User: The target is a cytochrome c domain-containing protein from unclassified Nitrospinota.

Target sequence: MNKSRSEKGFCHTVRTLSFPLFLTYGLIFPLLSYAGDAMLGEELFKKKCRQCHKTTEQVLIGPGLKDVTKRRSIEWIEKWLIDPKKILNSDDPIAQELKKNFKRDMPKIPEMSIDENRKDIIEYLKTL

Starting binder: MPIPRKVLKKMAKVVANAGDKSAKDIYEDFIFILLEFGDFDFPDDDDEDENRRRLRREMLRELREYLREEAQ

This is the structural model for those sequences.
């Protein structure tokens, strides 16, 4: 007395197909936050970054930024732009190599504390 | 846009404490002070060499004027 027949009909299975659509919409909405604008990023780069960085491989005060988003994760670049001194004071291997190779530490740039500015810069950096 | 007086005061302190620093090192110190201040737009024309020369002239002109006013 333990195995009574219990078979679920296909009607139960059909109803679950509609739930995946709601889950995909729920996952999409958080991703529609500000994505950044490379044209605004270029303007900001010219005003704040070009004094120290070339968009080529050439070194100026700091490293050239050609292909930088292929060499560094977007997550790392965001943390760096927010507070480069914090990362330089850590055990981060990228930051320690930069400290070894360059005379000056990149300063904190107040405009990078604004999320939209930072995302704009990153979209521009992706084009280099 | 003119350099704010509180930034010019910091730049004057860099000069006063410069010792044997090269002109290039002092100039880079000025750039770093302006970057950390924020709300200062560096020259952004296509000719980067002329942008740097113009910035140098403007910073030195404003710093000279500041120092002259402080000496009165």
């Amino acid at each position: 007395m333990n195995k009574s027949r219990s078979e679920k009909g296909f009607c139960h299975t059909v109803r679950t197909l509609s739930f995946p659509l709601f889950l995909t919409y729920g996952l999409i909405f958080p991703l529609l936050s500000y994505a950044g604008d490379a044209m605004l990023g270029e303007e900001l780069f010219k005003k704040k970054c070009r004094q120290c960085h070339k968009t080529t491989e050439q070194v100026l005060i700091g490293p050239g930024l050609k292909d930088v988003t292929k060499r560094r994760s977007i997550e790392w670049i965001e943390k760096w732009l927010i507070d480069p001194k914090k990362i330089l004071n850590s055990d981060d291997p990228i930051a320690q190599e930069l400290k070894k190779n360059f005379k000056r530490d990149m300063p904190k740039i107040p405009e990078m504390s604004i999320d939209e500015n930072r995302k704009d810069i990153i979209e521009y950096l992706k084009t280099l | 846009m003119p350099i704010p007086r509180k930034v010019l005061k910091k730049m004057a302190k860099v000069v006063a404490n410069a010792g044997d620093k090269s002109a290039k090192d002092i100039y880079e110190d000025f750039i770093f002070i302006l970057l950390e201040f924020g709300d200062f737009d560096f020259p952004d024309d296509d000719d980067e060499d002329e942008n740097r020369r113009r910035l140098r002239r403007e910073m030195l002109r404003e710093l000279r004027e500041y120092l002259r006013e402080e000496a009165q």

Model: Every structure and outcome here comes from computational prediction rather than an experiment.

User: Binder Asp25 forms a salt bridge with target Lys103 and a backbone hydrogen bond to Arg104. Ile31 grazes target Gln51, while Asp44 contacts target Lys46 and Arg50. Would Asp25→Ala, Ile31→Arg and Asp44→Val together mature affinity?

Model: No, predicted affinity stays about flat, so the starting design remains the template. Ala25 loses its contacts, Arg31 hydrogen-bonds to Gln51, and Val44 adds packing against target Lys47. Gains and losses may cancel.

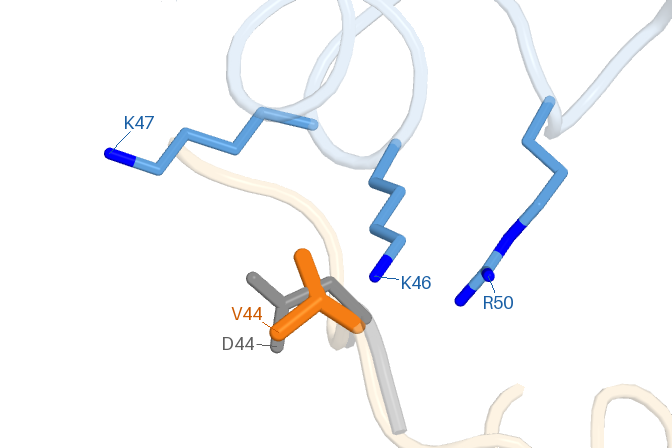
Asp44→Val near Lys46, Lys47 and Arg50, with the old side chain gray, the new one orange and target residues blue. Only one of the repeated predictions is pictured each time, with dashes for its possible hydrogen bonds; a bond that most other predictions lack is treated as absent in the text.

User: Does Asp25→Ala alone, removing that bridge to target Lys103, bind more or less avidly than the template?

Model: Far less avidly, by prediction, with no reliable placement on the target. The carboxylate probably helps anchor the binder, and the earlier companion mutations apparently masked its loss.

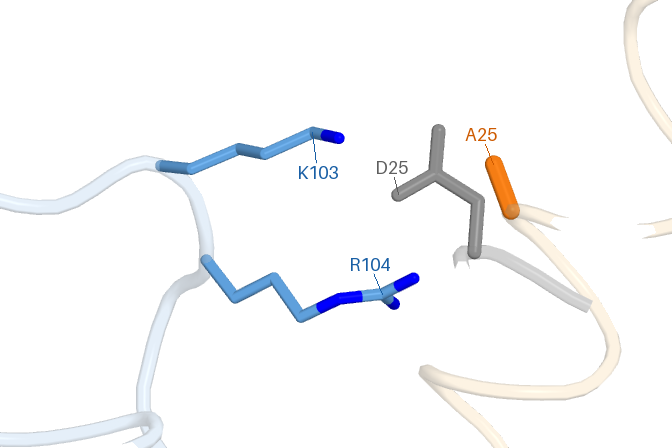
Asp25→Ala, overlaid on the template's pose, near target Lys103 and Arg104.

User: Binder Phe40 makes a backbone hydrogen bond to target Lys48, and Glu48 bridges to target Arg50 and Lys54. What's the binding outcome of Asp25→Glu, Phe40→Leu and Glu48→Ser?

Model: A large predicted reduction. Glu25 keeps its backbone bond but loses the Lys103 bridge, Leu40 only brushes target Lys47, and Ser48 has no lasting contact. Charge alone may not suffice at position 25, though any of these mutations could be responsible.

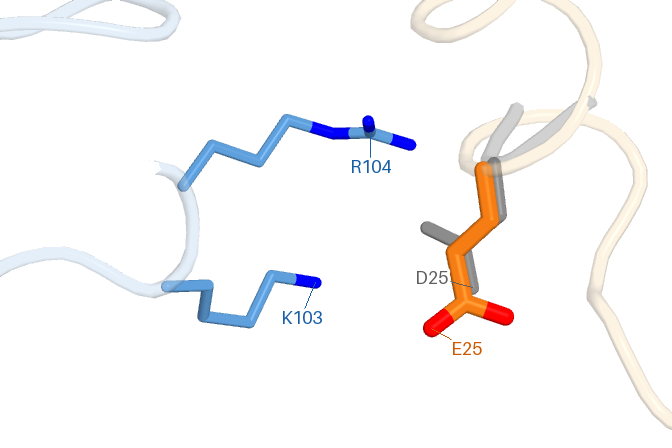
Asp25→Glu near target Lys103 and Arg104.

User: Does Ile31→Arg alone, at that light contact with target Gln51, push affinity up or down?

Model: Sharply down, in the model. Arg31 hydrogen-bonds to Gln51, and binder Asp25 gains a bridge to target Arg104, so the contacts don't explain the drop. Added positive charge may suit this basic surface poorly, although the earlier mutant with Val44 tolerated it.

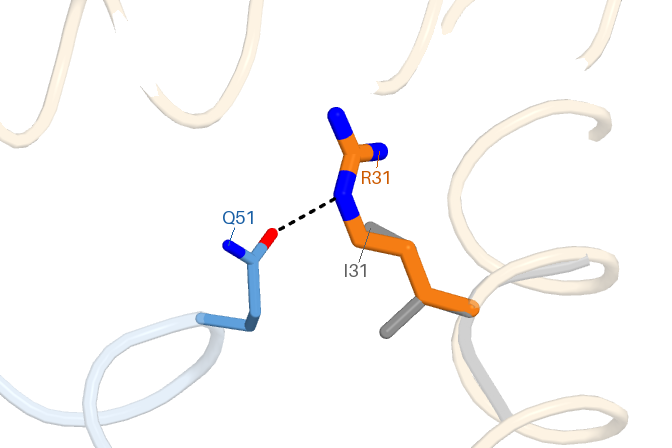
Ile31→Arg beside target Gln51.

User: Binder Arg57, in the third helix, has no persistent target contact. Would you keep Arg57→Ala or drop it?

Model: Either way; predicted binding hardly shifts, and the template keeps its arginine. Ala57 is also out of contact, which probably explains the indifference.

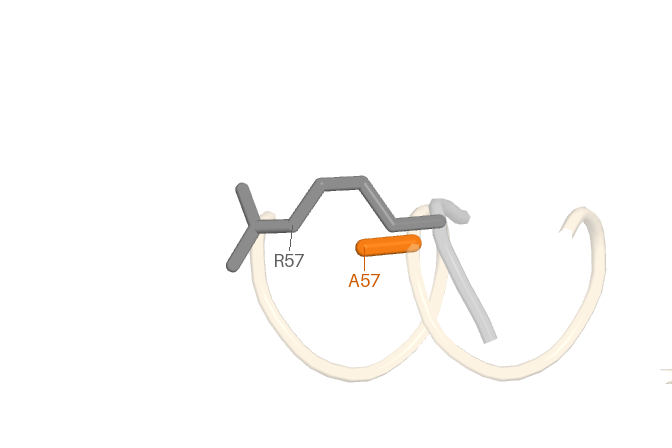
Arg57→Ala, with no target residue close enough to draw.

User: Binder Glu28 and Asp29 both bridge to target Arg104, Glu28 also touches target Ile61, and Glu36 rests on target Pro107. Would Glu28→Arg, Asp29→Asn and Glu36→Met mature affinity?

Model: No, they severely erode predicted affinity, leaving no dependable pose. Removing both acids from Arg104 and putting a positive charge nearby is a plausible cause, but Met36 may contribute.

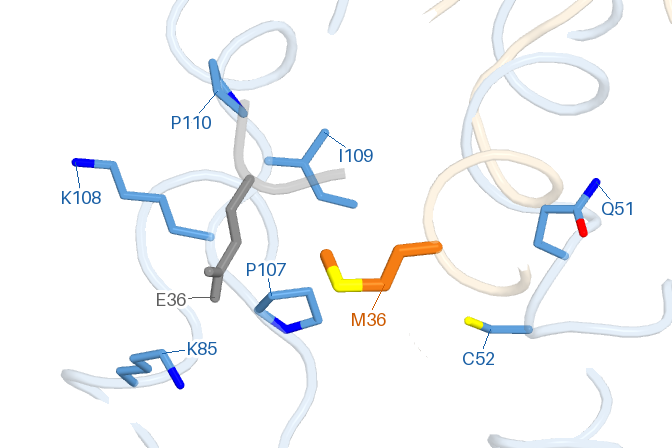
Glu36→Met, overlaid on the template's pose, near target Lys85, Pro107 and Pro110.

User: Binder Asn51 skims target Arg50. Does Asn51→Glu, with Asp25→Phe and Glu28→Arg at the Lys103 and Arg104 contacts, bind more or less avidly?

Model: Much less avidly, the prediction says. Glu51 bridges to Arg50 and hydrogen-bonds to target Gln51, but Phe25 disengages and Arg28 retains only target Ile61. The new bonds apparently cannot replace the lost charge pairs.

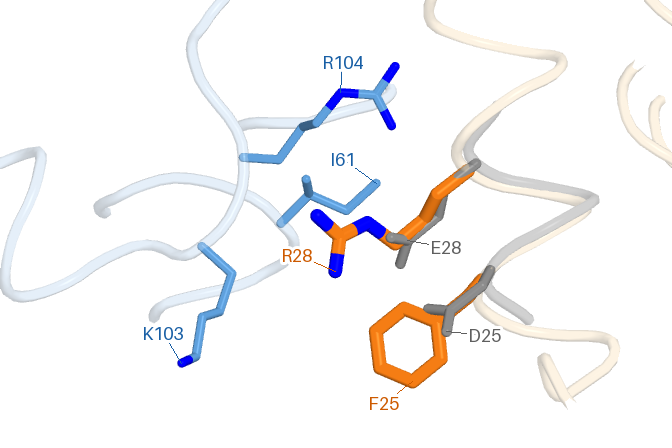
Glu28→Arg and Asp25→Phe near target Ile61, Lys103 and Arg104.

User: Binder Phe42 lies against target Lys47 and Gln51, bonding backbone to backbone with Lys47. What's the outcome of Phe42→Glu, with Glu36→Asp and Phe40→Ile at the contacts to target Pro107 and Lys48?

Model: A steep reduction in predicted binding. Asp36 loses contact, Ile40 moves onto Gln51, and Glu42 bonds to target Arg50 and Gln51. Both loop residues lose their backbone bonds, suggesting that the loop's fit matters more than extra salt bridges.

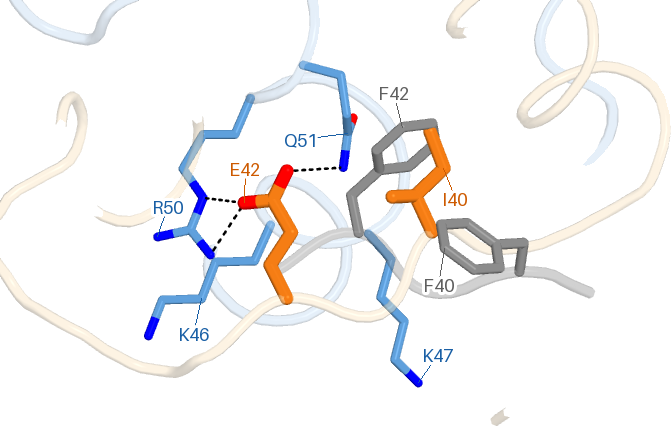
Phe42→Glu and Phe40→Ile near target Lys47, Arg50 and Gln51, with the old binder overlaid on the new pose.

User: Binder Phe37 just reaches target Pro110. Does Phe37→Asn, with Asp25→Gln and Glu36→His at the contacts to target Lys103 and Pro107, push affinity up or down?

Model: Far down, as modelled. Gln25 only grazes target Arg104, His36 skims target Lys108 and Pro110, and Asn37 stays marginal. Binder Glu48 also loses its bridge to target Arg50. Removing two acids probably weakens the charge match.

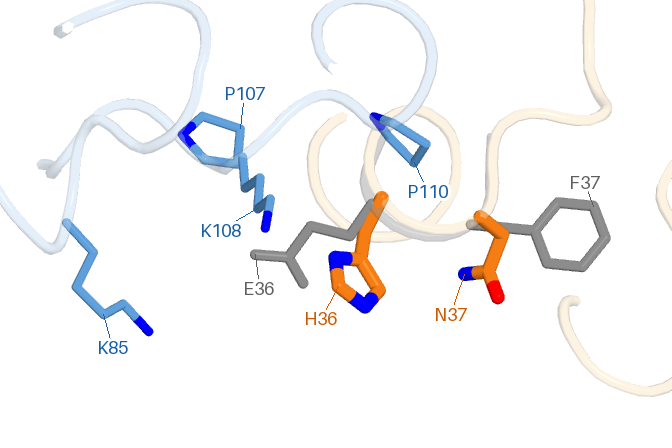
Glu36→His and Phe37→Asn near target Lys85, Pro107, Lys108 and Pro110.

User: Would you keep or drop Asn51→Ser, at the binder's faint contact with target Arg50?

Model: Keep it; predicted binding improves, and this mutant becomes the template. Ser51 hydrogen-bonds to Arg50, binder Arg52 bonds to Arg50's backbone, and binder Ile31 and Leu55 settle against target Gln51. Arg50 loses its bond with binder Asp44 and its bridge with Glu48. The smaller side chain may let the third helix sit closer.

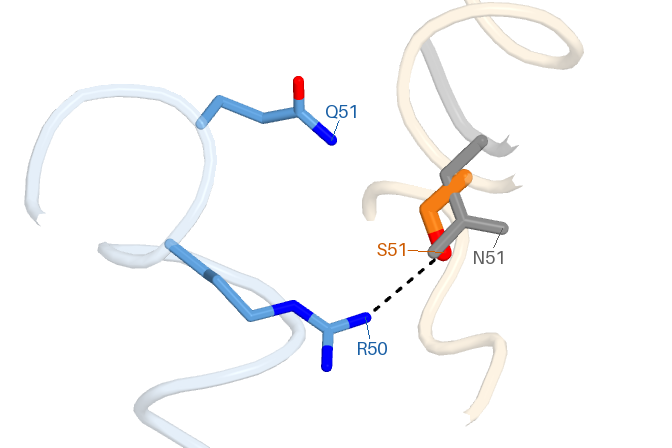
Asn51→Ser beside target Arg50 and Gln51.

User: Binder Asp29 bridges to target Arg104. Glu48 rests on target Arg50 and bridges to Lys54, while Arg52 bonds to Arg50's backbone near Lys54's like charge. Would Asp29→Gln, Glu48→Asp and Arg52→Tyr mature affinity?

Model: No, predicted affinity erodes badly. Gln29 hardly reaches Arg104, Asp48 keeps only the Lys54 bridge, and Tyr52 makes no stable contact. The binder's new Ser51 and Leu55 contacts vanish too, so the third helix may be less well seated.

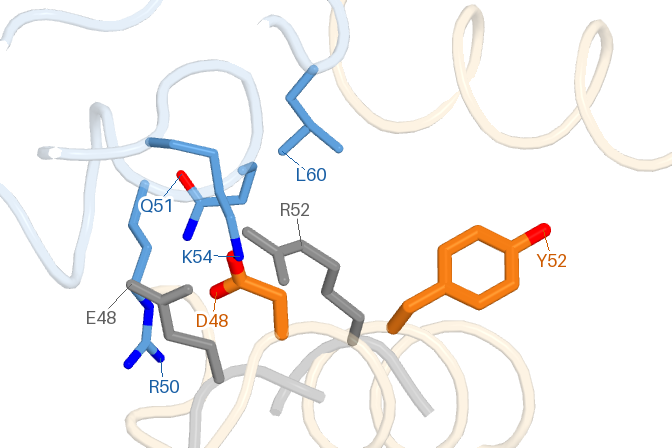
Glu48→Asp and Arg52→Tyr near target Arg50, Gln51 and Lys54.

User: In the binder's loop, Gly38 skims target Lys48, Pro110 and Glu111, Asp44 leans on target Lys46, and Asp46 brushes target Lys46 and Arg50. Do Gly38→Asn, Asp44→Tyr and Asp46→Met bind more or less avidly?

Model: Far less avidly, by prediction, and no convincing complex emerges. Losing glycine's flexibility or two negative charges could matter, but their effects can't be separated.

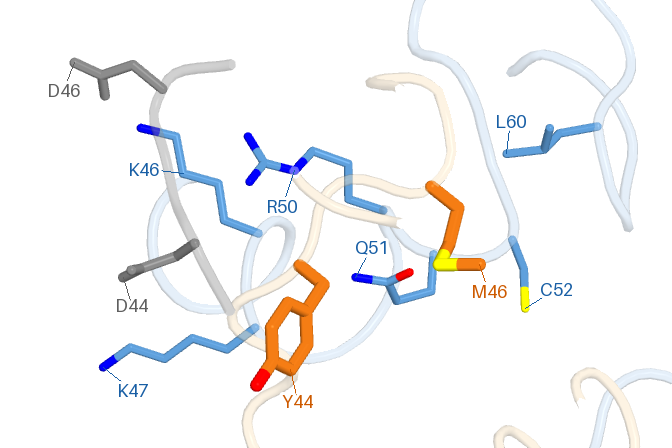
Asp46→Met and Asp44→Tyr, overlaid on the template's pose, near target Lys46, Lys47 and Arg50.

User: Binder Asp41 bridges to target Lys47, Phe42 holds that lysine's backbone, and Pro43 grazes target Lys46, Arg50 and Gln51. What's the outcome of Asp41→Glu, Phe42→Trp and Pro43→Ile?

Model: A large predicted reduction. Glu41 and Ile43 lose touch, Trp42 makes only glancing contacts, and binder Phe40 loses its bond to target Lys48. Added bulk and the missing proline may reshape the loop.

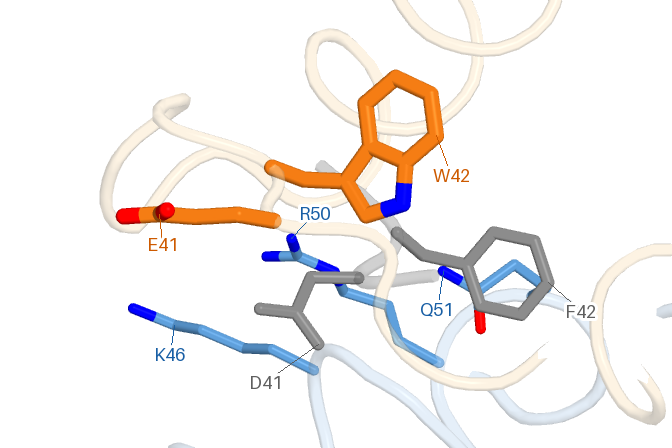
Phe42→Trp and Asp41→Glu near target Lys46, Arg50 and Gln51, with the old binder overlaid on the new pose.

User: Do Glu36→Leu, Phe42→His and Asp44→Asn, at the contacts to target Pro107, Lys47 and Lys46 respectively, push affinity up or down?

Model: Strongly down in the model, which finds no trustworthy pose. Histidine may not reproduce phenylalanine's packing, and two acids disappear as well, so the cause is uncertain.

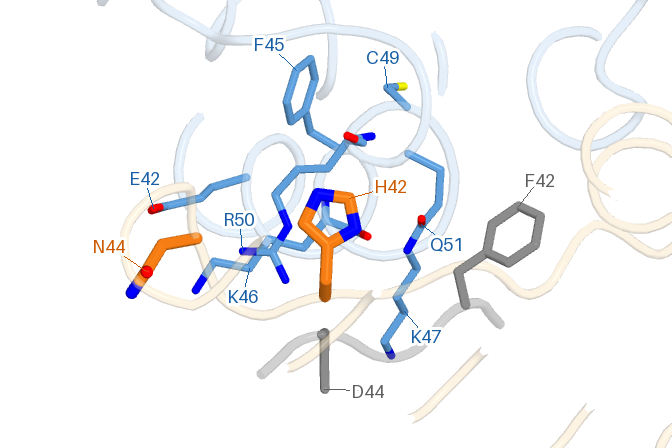
Phe42→His and Asp44→Asn, overlaid on the template's pose, near target Lys46, Lys47, Arg50 and Gln51.

User: Binder Ile31 now packs against target Gln51, while Asp41 and Asp44 hold target Lys47 and Lys46. Would you keep or drop Ile31→Asn, Asp41→Trp and Asp44→Glu?

Model: Drop them; predicted binding suffers greatly. Asn31 shifts to target Ile61, Trp41 and Glu44 disengage, and binder Phe40 and Phe42 lose their backbone bonds. The loop seems displaced, despite a new bridge from binder Asp46 to target Lys46.

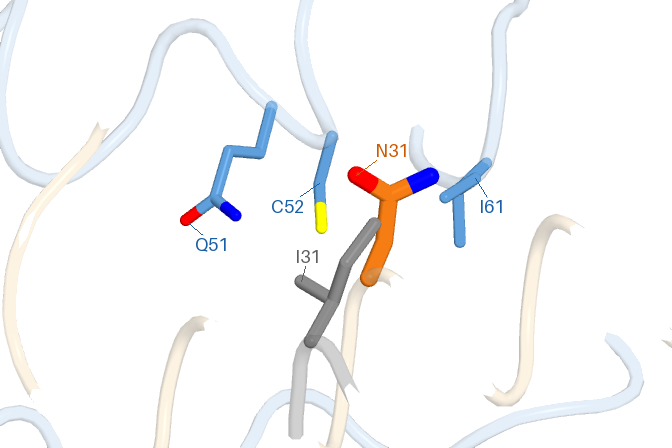
Ile31→Asn near target Gln51, Cys52 and Ile61.

User: Binder Val7 is out of contact, Phe32 packs against target Ile61, Arg104 and Pro107, and Phe37 grazes target Pro110. Would Val7→Ala, Phe32→Met and Phe37→Val mature affinity?

Model: Yes, predicted affinity improves, making this the template. Met32 keeps Arg104 and Pro107 but releases Ile61, Ala7 stays out of contact, and Val37 remains marginal. Binder Asp41 loses its bridge to target Lys47, and Asp44 nears the like charge of target Glu43, so the contacts don't explain the gain. Flexible methionine might fit better, but no mutation is isolated.

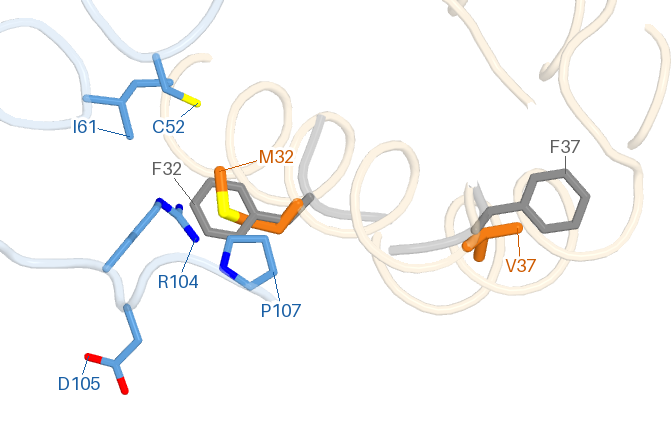
Phe32→Met and Phe37→Val, with target Ile61, Arg104 and Pro107 shown.

User: Which design is best overall?

Model: The latest template, carrying Val7→Ala, Phe32→Met, Phe37→Val and Asn51→Ser. It is predicted to bind better than the start, with a confidently modelled interface.

Its sequence: MPIPRKALKKMAKVVANAGDKSAKDIYEDFIMILLEVGDFDFPDDDDEDESRRRLRREMLRELREYLREEAQ

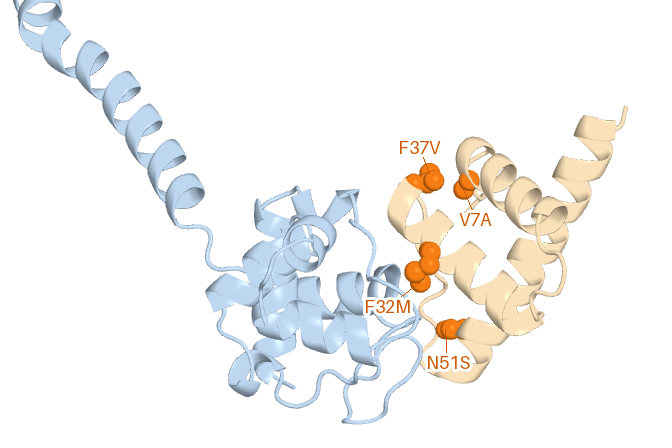
The final complex, with the target pale blue, the binder pale orange and mutated side chains as orange spheres.

User: What does this target want from a binder?

Model: The predictions favor well-placed acids against its lysines and arginines. Binder Asp25, facing target Lys103, has the most direct support. Glu28 and Asp29 pair with target Arg104, Glu36 now with target Lys85, and Glu48 with target Lys54, though these were changed only in combinations.

They also favor nonpolar side chains at binder positions 32 and 35 against target Pro107, with Ile31 and Leu55 against target Gln51. A small serine suits position 51 beside target Arg50, and the loop does best with Phe40 and Phe42 making backbone bonds to target Lys48 and Lys47.

They argue against stripping acids from the binder's second helix, putting arginine at 28 or, on its own, at 31, and remodelling the loop in ways that break its backbone bonds, even when new salt bridges appear.